User: The target is a DUF971 domain-containing protein from Balneolaceae.

Target sequence: MEPSTTPAGLEIDNENQKMLIEWGDGHLSVYPLYGLRKNCPCVVCRGGHSQMNKFEPEAFFEKDPARMEITSVKQIGNHALQITWHDGHDTGMYRWSTLRELDPENHKELDQ

Starting nanobody, numbered sequentially: EVQLVESGGGLVQAGGSLRLSCVASGITLSNNQLAWYRQPPGNERDWVATIYEKYTFYADSVKGRFTVSRDNAKNTLYLQMNSLEPEDTATYYCWDYDNKIWGQGTLVTVSS

Co-folded model of the target and the binder:
């Protein structure tokens, strides 16, 4: 059965530095905020148009991450989430499918 | 041996309530991602509810009627089911996502 990319619930917890997505298949993804910021999909954060699909999932396992804060989120159509960070950065459109693929559980081998 | 054992199922009239329990042995449930699923007769297993730390998530079909909780001292996951409807008839399973194990199921039958 393929992983669902339909969100059923979303929680932002700035205090504990994580964002949680419950998917329609019952899987829960837990994202450290530092990793979300480092994997912002916008062209500037990726390093150019040729780098738009080159993510750094190891950032979810950073041992002493800088604190990040989300000030708001906005659903873009039915396919993406726009995150506004406390520094005003808001140019990344996180597709639900990208978020499901970036789930730290899919990259546990990177936790060193 | 490691196992999850559900109990509390039975026959109840529509509008009634039941409380399901899932007792773990051989593993500790505290802080794990835990879920309830249900399998209606002749259908696939559907996600019902998830608990992780302080966070809870519910399928739309049960929001406001079902409450998931756990008692770490008793190593037990609970599902409180209120305002039961015939469509809630199913075998209910607990799932520990961290250890990748299912319970054996407990049958809930809701009569009209």
């Amino acid at each position: 059965m393929e992983p669902s990319t339909t969100p059923a619930g979303l929680e932002i917890d700035n205090e504990n530095q994580k964002m949680l997505i419950e998917w329609g298949d019952g899987h829960l993804s837990v994202y450290p905020l530092y990793g979300l910021r480092k994997n912002c999909p916008c062209v500037v954060c990726r390093g150019g148009h040729s780098q738009m699909n080159k993510f750094e999932p190891e950032a979810f396992f950073e041992k002493d991450p800088a604190r990040m804060e989300i000030t708001s989120v906005k659903q873009i159509g039915n396919h993406a989430l726009q995150i506004t960070w406390h520094d005003g950065h808001d140019t990344g459109m996180y597709r639900w499918s990208t978020l499901r693929e970036l789930d730290p559980e899919n990259h546990k081998e990177l936790d060193q | 041996e490691v196992q999850l054992v559900e109990s509390g199922g039975g026959l109840v009239q529509a509008g009634g309530s039941l409380r399901l329990s899932c007792v773990a042995s051989g593993i500790t449930l505290s802080n794990n991602q835990l879920a309830w699923y249900r399998q209606p007769p002749g259908n696939e297993r559907d996600w019902v509810a998830t608990i992780y730390e302080k966070y809870t998530f519910y399928a739309d079909s049960v929001k406001g009627r079902f409450t998931v909780s756990r008692d770490n001292a008793k190593n037990t996951l609970y599902l409180q089911m209120n305002s039961l409807e015939p469509e809630d008839t199913a075998t209910y399973y607990c799932w520990d996502y961290d250890n990748k194990i299912w319970g054996q199921g407990t049958l809930v039958t809701v009569s009209s």

All structures and binding effects here are predicted from modelled interfaces, not measured.

Tag the nanobody's T50->A/Y55->F variant, changed in CDR2, as better, worse or a tie.

Advisor: Far worse, as predicted. In the starting design, T50 hydrogen-bonds to target E22, while Y55 lies against target E11, D13, K18 and L20 and hydrogen-bonds to D13. Both replacements remove a hydroxyl, and the variant has no reliable docked position. This round cannot separate their effects.

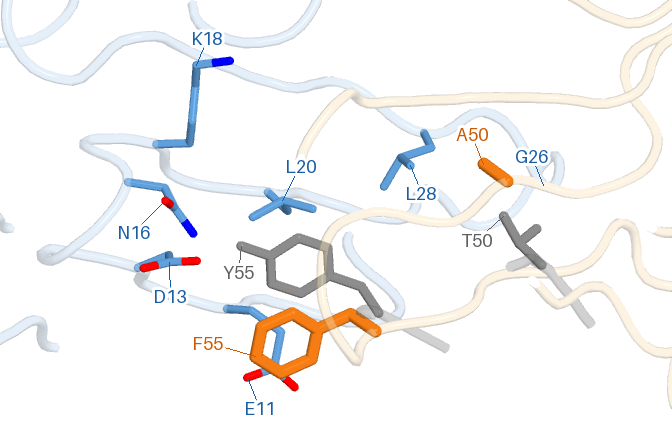
T50->A/Y55->F near target E11, D13 and L28, with old side chains gray, new ones orange and target residues blue. Each close-up shows one of several predicted models, with close polar atoms joined by dashes; the description keeps to bonds found in a majority of the models.

User: Does Q33->N, in CDR1, reduce affinity?

Advisor: No, predicted affinity increases, and this becomes the running best. Q33 touches target L28 and hydrogen-bonds to its backbone; N33 keeps only the packing. The shorter amide may fit more easily, but the contacts do not explain the gain.

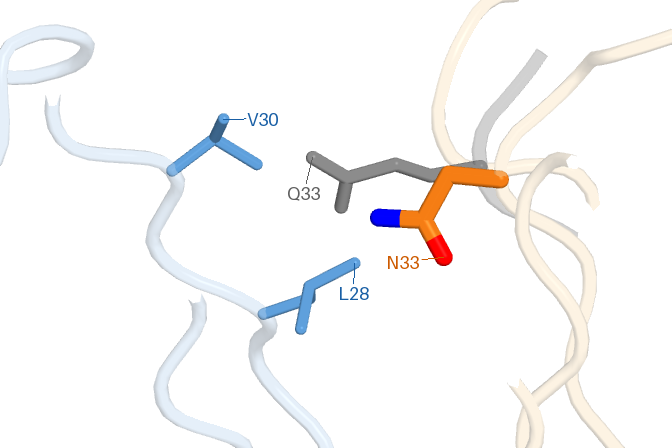
Q33->N beside target L28 and V30.

User: Does N33->T outperform the running best?

Advisor: No, it is predicted to underperform badly. N33 rests on target L28, whereas the threonine variant finds no convincing placement. Threonine branches close to the backbone, which may be awkward here.

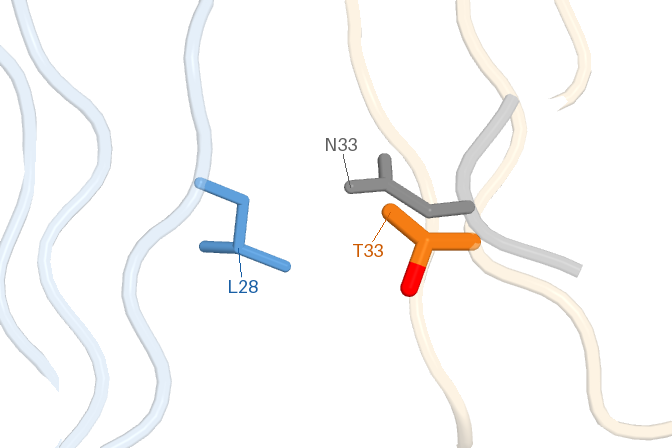
N33->T beside target L28.

User: Should F57->N/Y58->H, in CDR2, go into affinity maturation?

Advisor: No; it is predicted to undermine binding severely, and the docking becomes uncertain. F57 covers target G9, E11, E22 and L28, while Y58 only grazes target A8. Losing the broad phenyl ring is the likelier cause, though neither replacement is tested alone.

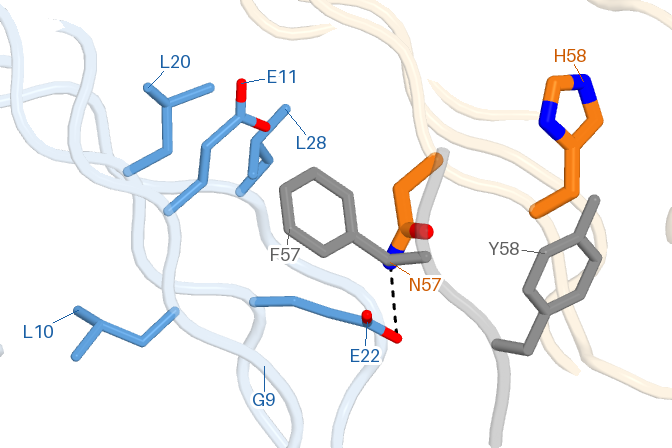
F57->N/Y58->H near target G9, E11, E22 and L28.

User: How would you tag K54->R/Y55->R/Y58->V, all in CDR2?

Advisor: Much worse in the prediction, with no dependable pose. K54 forms a salt bridge with target D13, which arginine could in principle keep. At 55, however, arginine replaces a packed ring with a positive charge near target K18. That may hurt, although any of the three could contribute.

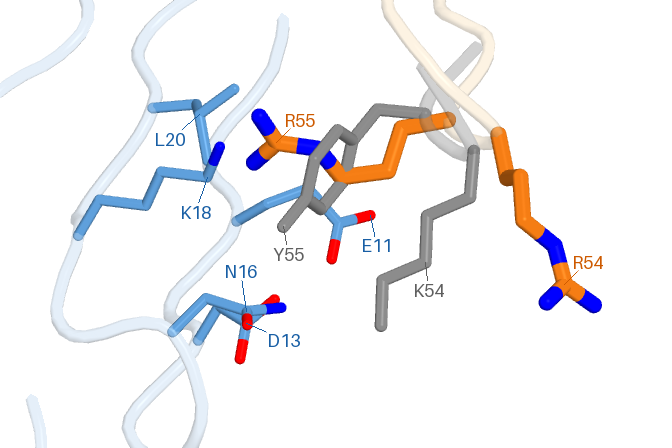
Y55->R and K54->R overlaid on the earlier pose, near target D13, K18 and L20.

User: Does Y55->L/Y97->T, which also changes CDR3, lower affinity?

Advisor: Yes, computed affinity falls sharply. In the running best, Y97 lies against target G26 and H27 and hydrogen-bonds to the backbone there. The variant gives up this ring and the one at 55, shrinking two contact surfaces together, and no clear binding mode emerges.

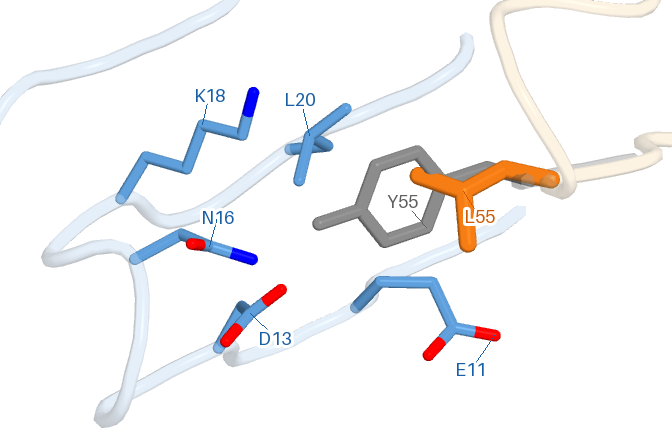
Y55->L overlaid on the earlier pose, near target E11, D13 and L20.

User: Does Y55->M alone beat the running best?

Advisor: No, it is predicted to fall far behind, without a trustworthy pose. Methionine is hydrophobic but flexible, and probably cannot reproduce the flat face that Y55 presents to target E11, D13, K18 and L20.

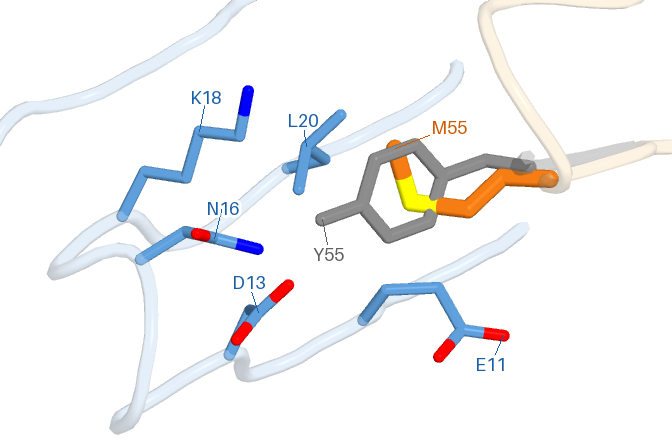
Y55->M overlaid on the earlier pose, near target E11, D13, K18 and L20.

User: Does N33->M/Y55->L/F57->D belong in affinity maturation?

Advisor: No; modelled binding suffers greatly, and the nanobody has no settled position. The replacements alter N33's contact with target L28 and remove two CDR2 rings. D57 would also bring a negative charge toward target E11 and E22, a plausible repulsion among several possible causes.

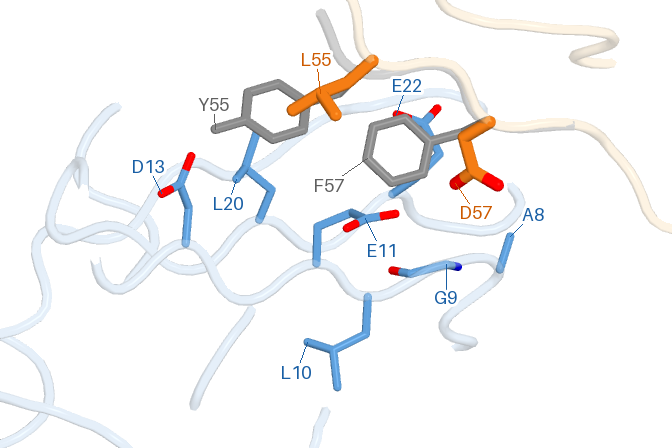
Y55->L and F57->D overlaid on the earlier pose, near target E11, L20 and E22.

User: Better, worse or a tie for Y52->P, in CDR2?

Advisor: Far worse, by prediction. Y52 sits against target L20 and L28, a hydrophobic patch suited to an aromatic ring. Proline removes that ring and constrains the loop's backbone, either of which could explain why no credible pose remains.

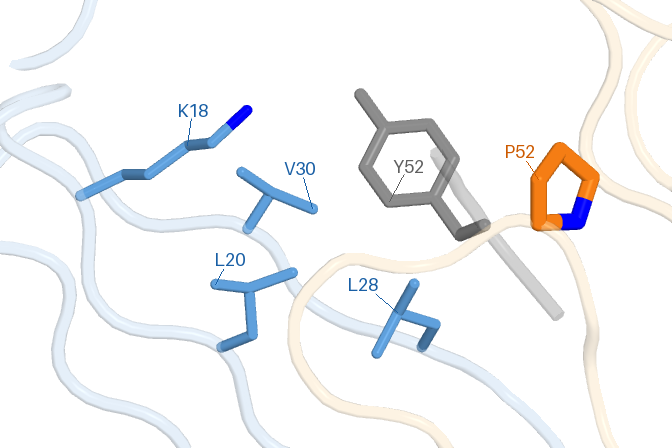
Y52->P overlaid on the earlier pose, near target L20, L28 and V30.

User: Does E53->Y/F57->R, in CDR2, weaken binding?

Advisor: Yes, predicted affinity drops steeply, and the placement is unresolved. Tyrosine cannot keep E53's salt bridge with target K18. Arginine might seem suited to target E11 and E22, but it displaces F57's ring. The individual costs are unknown.

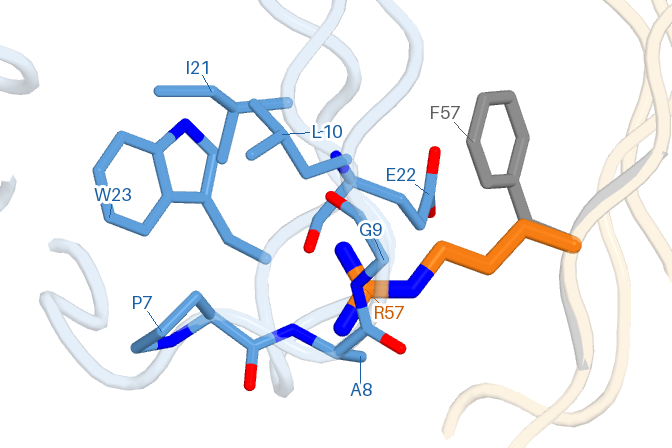
F57->R overlaid on the earlier pose, near target A8, G9 and E22.

User: Does L34->N/Y55->F/Y97->R, spanning all three CDRs, outperform the running best?

Advisor: Yes, it is predicted to outperform, and all three replacements carry forward. R97 trades tyrosine's contacts with target G26 and H27 for a salt bridge to E105, on a target helix. F55 still covers target E11, D13 and L20, but loses the hydrogen bond and the K18 contact. Position 34, in CDR1, makes no steady contact before or after. The nanobody also loses K54's salt bridge and most of N33's packing.

The new charge pair may outweigh these losses, though no replacement is isolated. Since F55 is tolerated here, T50->A becomes the likelier culprit in the first round.

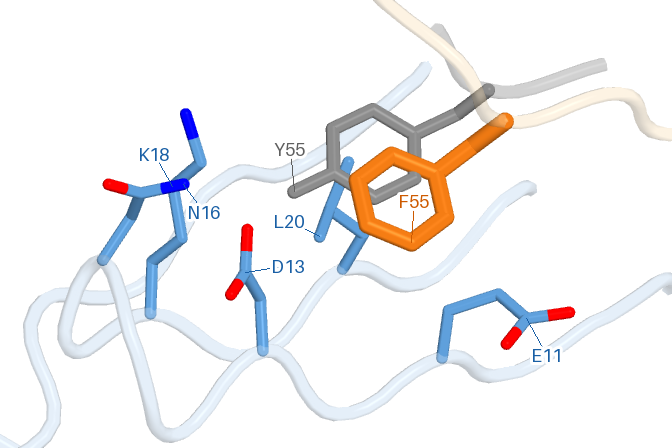
Y55->F near target E11, D13 and L20.

User: Should E53->H go into affinity maturation?

Advisor: No; it is predicted to weaken binding greatly. E53 pairs with target K18, despite lying near the like-charged target D13. H53 makes no lasting contact, suggesting that the salt bridge is worth more than relief from that repulsion.

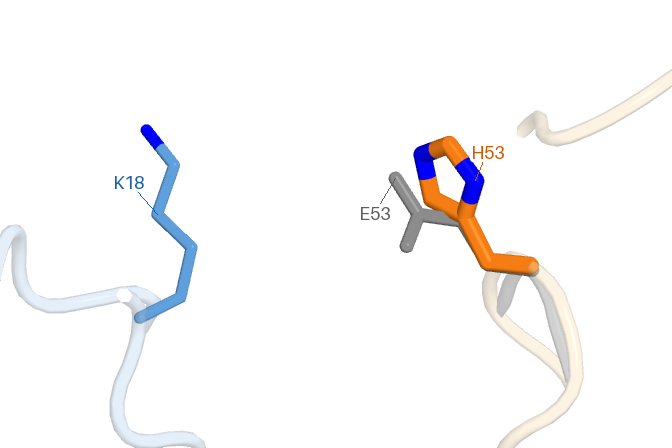
E53->H beside target K18.

User: Which tag fits N33->D/R97->H?

Advisor: Better, as modelled, making it the running best. D33 packs against target L28, which N33 was only brushing. H97 replaces arginine's salt bridge with a hydrogen bond and packing against target E105. Elsewhere, the nanobody's K100 now forms a salt bridge with E105, and its Y52 hydrogen-bonds to target K18. This wider network may explain the gain, which belongs to the two replacements jointly.

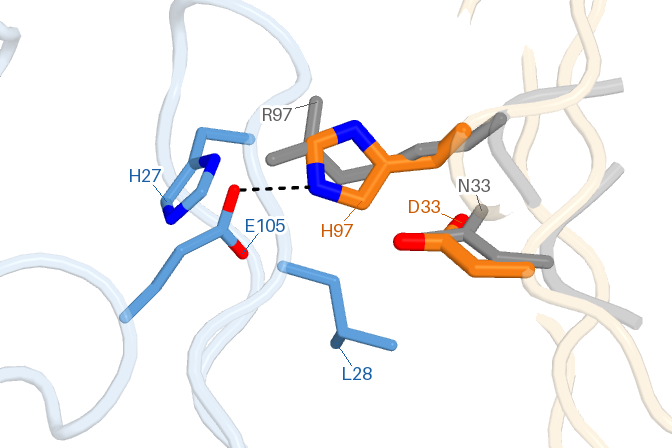
N33->D/R97->H near target H27, L28 and E105.

User: Does T50->Y/E53->D/F57->Y reduce affinity?

Advisor: Yes, expected affinity decreases greatly, with no well-defined pose. Tyrosine may be too bulky where T50 hydrogen-bonds to target E22. Aspartate shortens the reach toward target K18, and Y57 adds a hydroxyl to a ring already surrounded by target G9, E11, L20, E22 and L28. Any of these could be responsible.

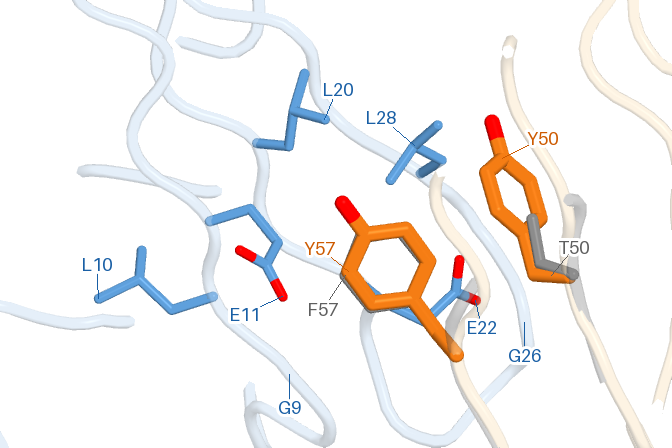
T50->Y and F57->Y overlaid on the earlier pose, near target L20, E22 and L28.

User: Does E53->W/F57->K bind better than the running best?

Advisor: No, it is predicted to do far worse, and the docking is unreliable. Like E53->Y/F57->R, it removes both the acid facing target K18 and the ring at 57. A positive charge near the target's glutamates apparently does not compensate.

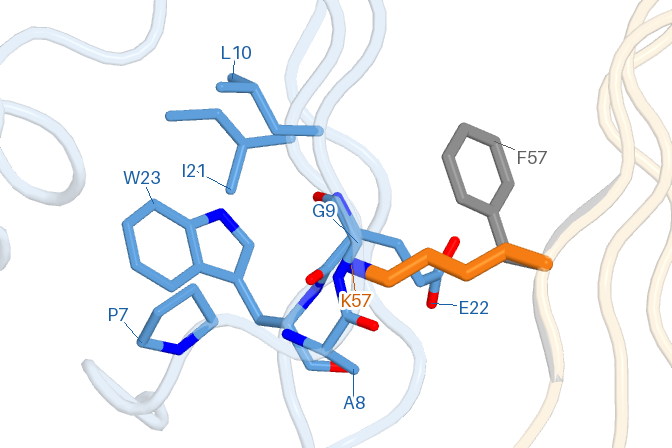
F57->K overlaid on the earlier pose, near target A8, G9 and E22.

User: Should H97->S be taken into affinity maturation?

Advisor: No; it is predicted to undermine binding. Serine seems too short to reach target E105 and makes no steady contact. The nanobody's K100 salt bridge and Y52 hydrogen bond also disappear, so H97 may help hold the wider interface in place.

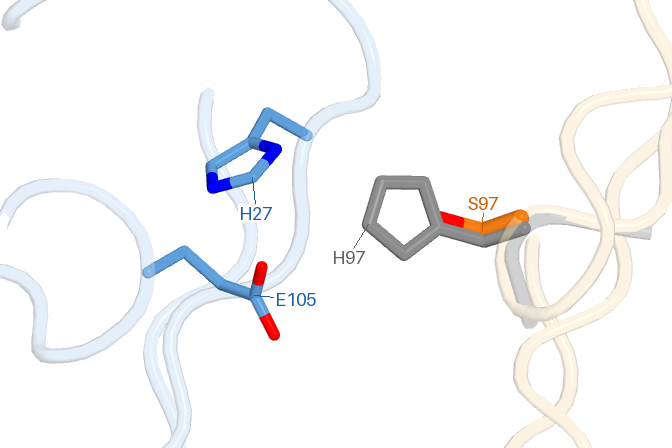
H97->S near target H27 and E105.

User: Is E53->S better, worse or a tie?

Advisor: Worse in the prediction, though less drastically than histidine. S53 loses the salt bridge to target K18 and gains nothing. The nanobody's Y52 also loses its hydrogen bond to K18, and its framework W47 no longer touches target D25. Again, the acid appears useful.

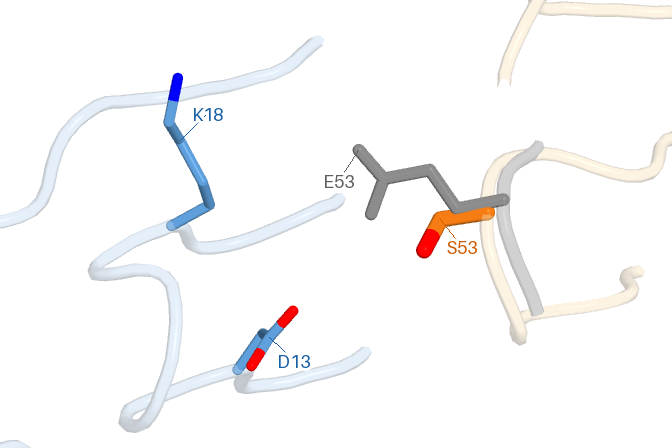
E53->S near target D13 and K18.

User: Which design is best overall, and what does this target want?

Advisor: The best carries Q33->D/L34->N/Y55->F/Y97->H. It has a confidently modelled interface and is predicted to bind far better than the start.

Final sequence: EVQLVESGGGLVQAGGSLRLSCVASGITLSNNDNAWYRQPPGNERDWVATIYEKFTFYADSVKGRFTVSRDNAKNTLYLQMNSLEPEDTATYYCWDHDNKIWGQGTLVTVSS

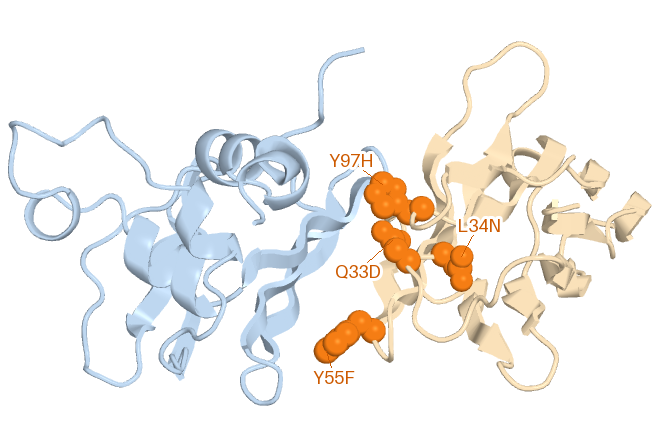
The final complex, with the target pale blue, the nanobody pale orange and side chains differing from the start as orange spheres.

The predictions favor an aromatic CDR2 surface against the target's strands: Y52 on target L20, L28 and V30, phenylalanine or tyrosine at 55 over E11, D13 and L20, and F57 across G9, E11, L20, E22 and L28. Framework W47 extends this packing, though it is never varied.

Around those rings, they favor polar partners: the small hydroxyl of T50 for target E22, glutamate at 53 for target K18, and H97 with K100 for target E105. At 33, short asparagine or aspartate suits the spot beside target L28.

The clearest things to avoid are threonine at 33, proline at 52, histidine or serine at 53, methionine at 55 and serine at 97. Every variant changing T50 or F57 is also predicted to fare badly, though always alongside other replacements, so keeping both is the cautious choice.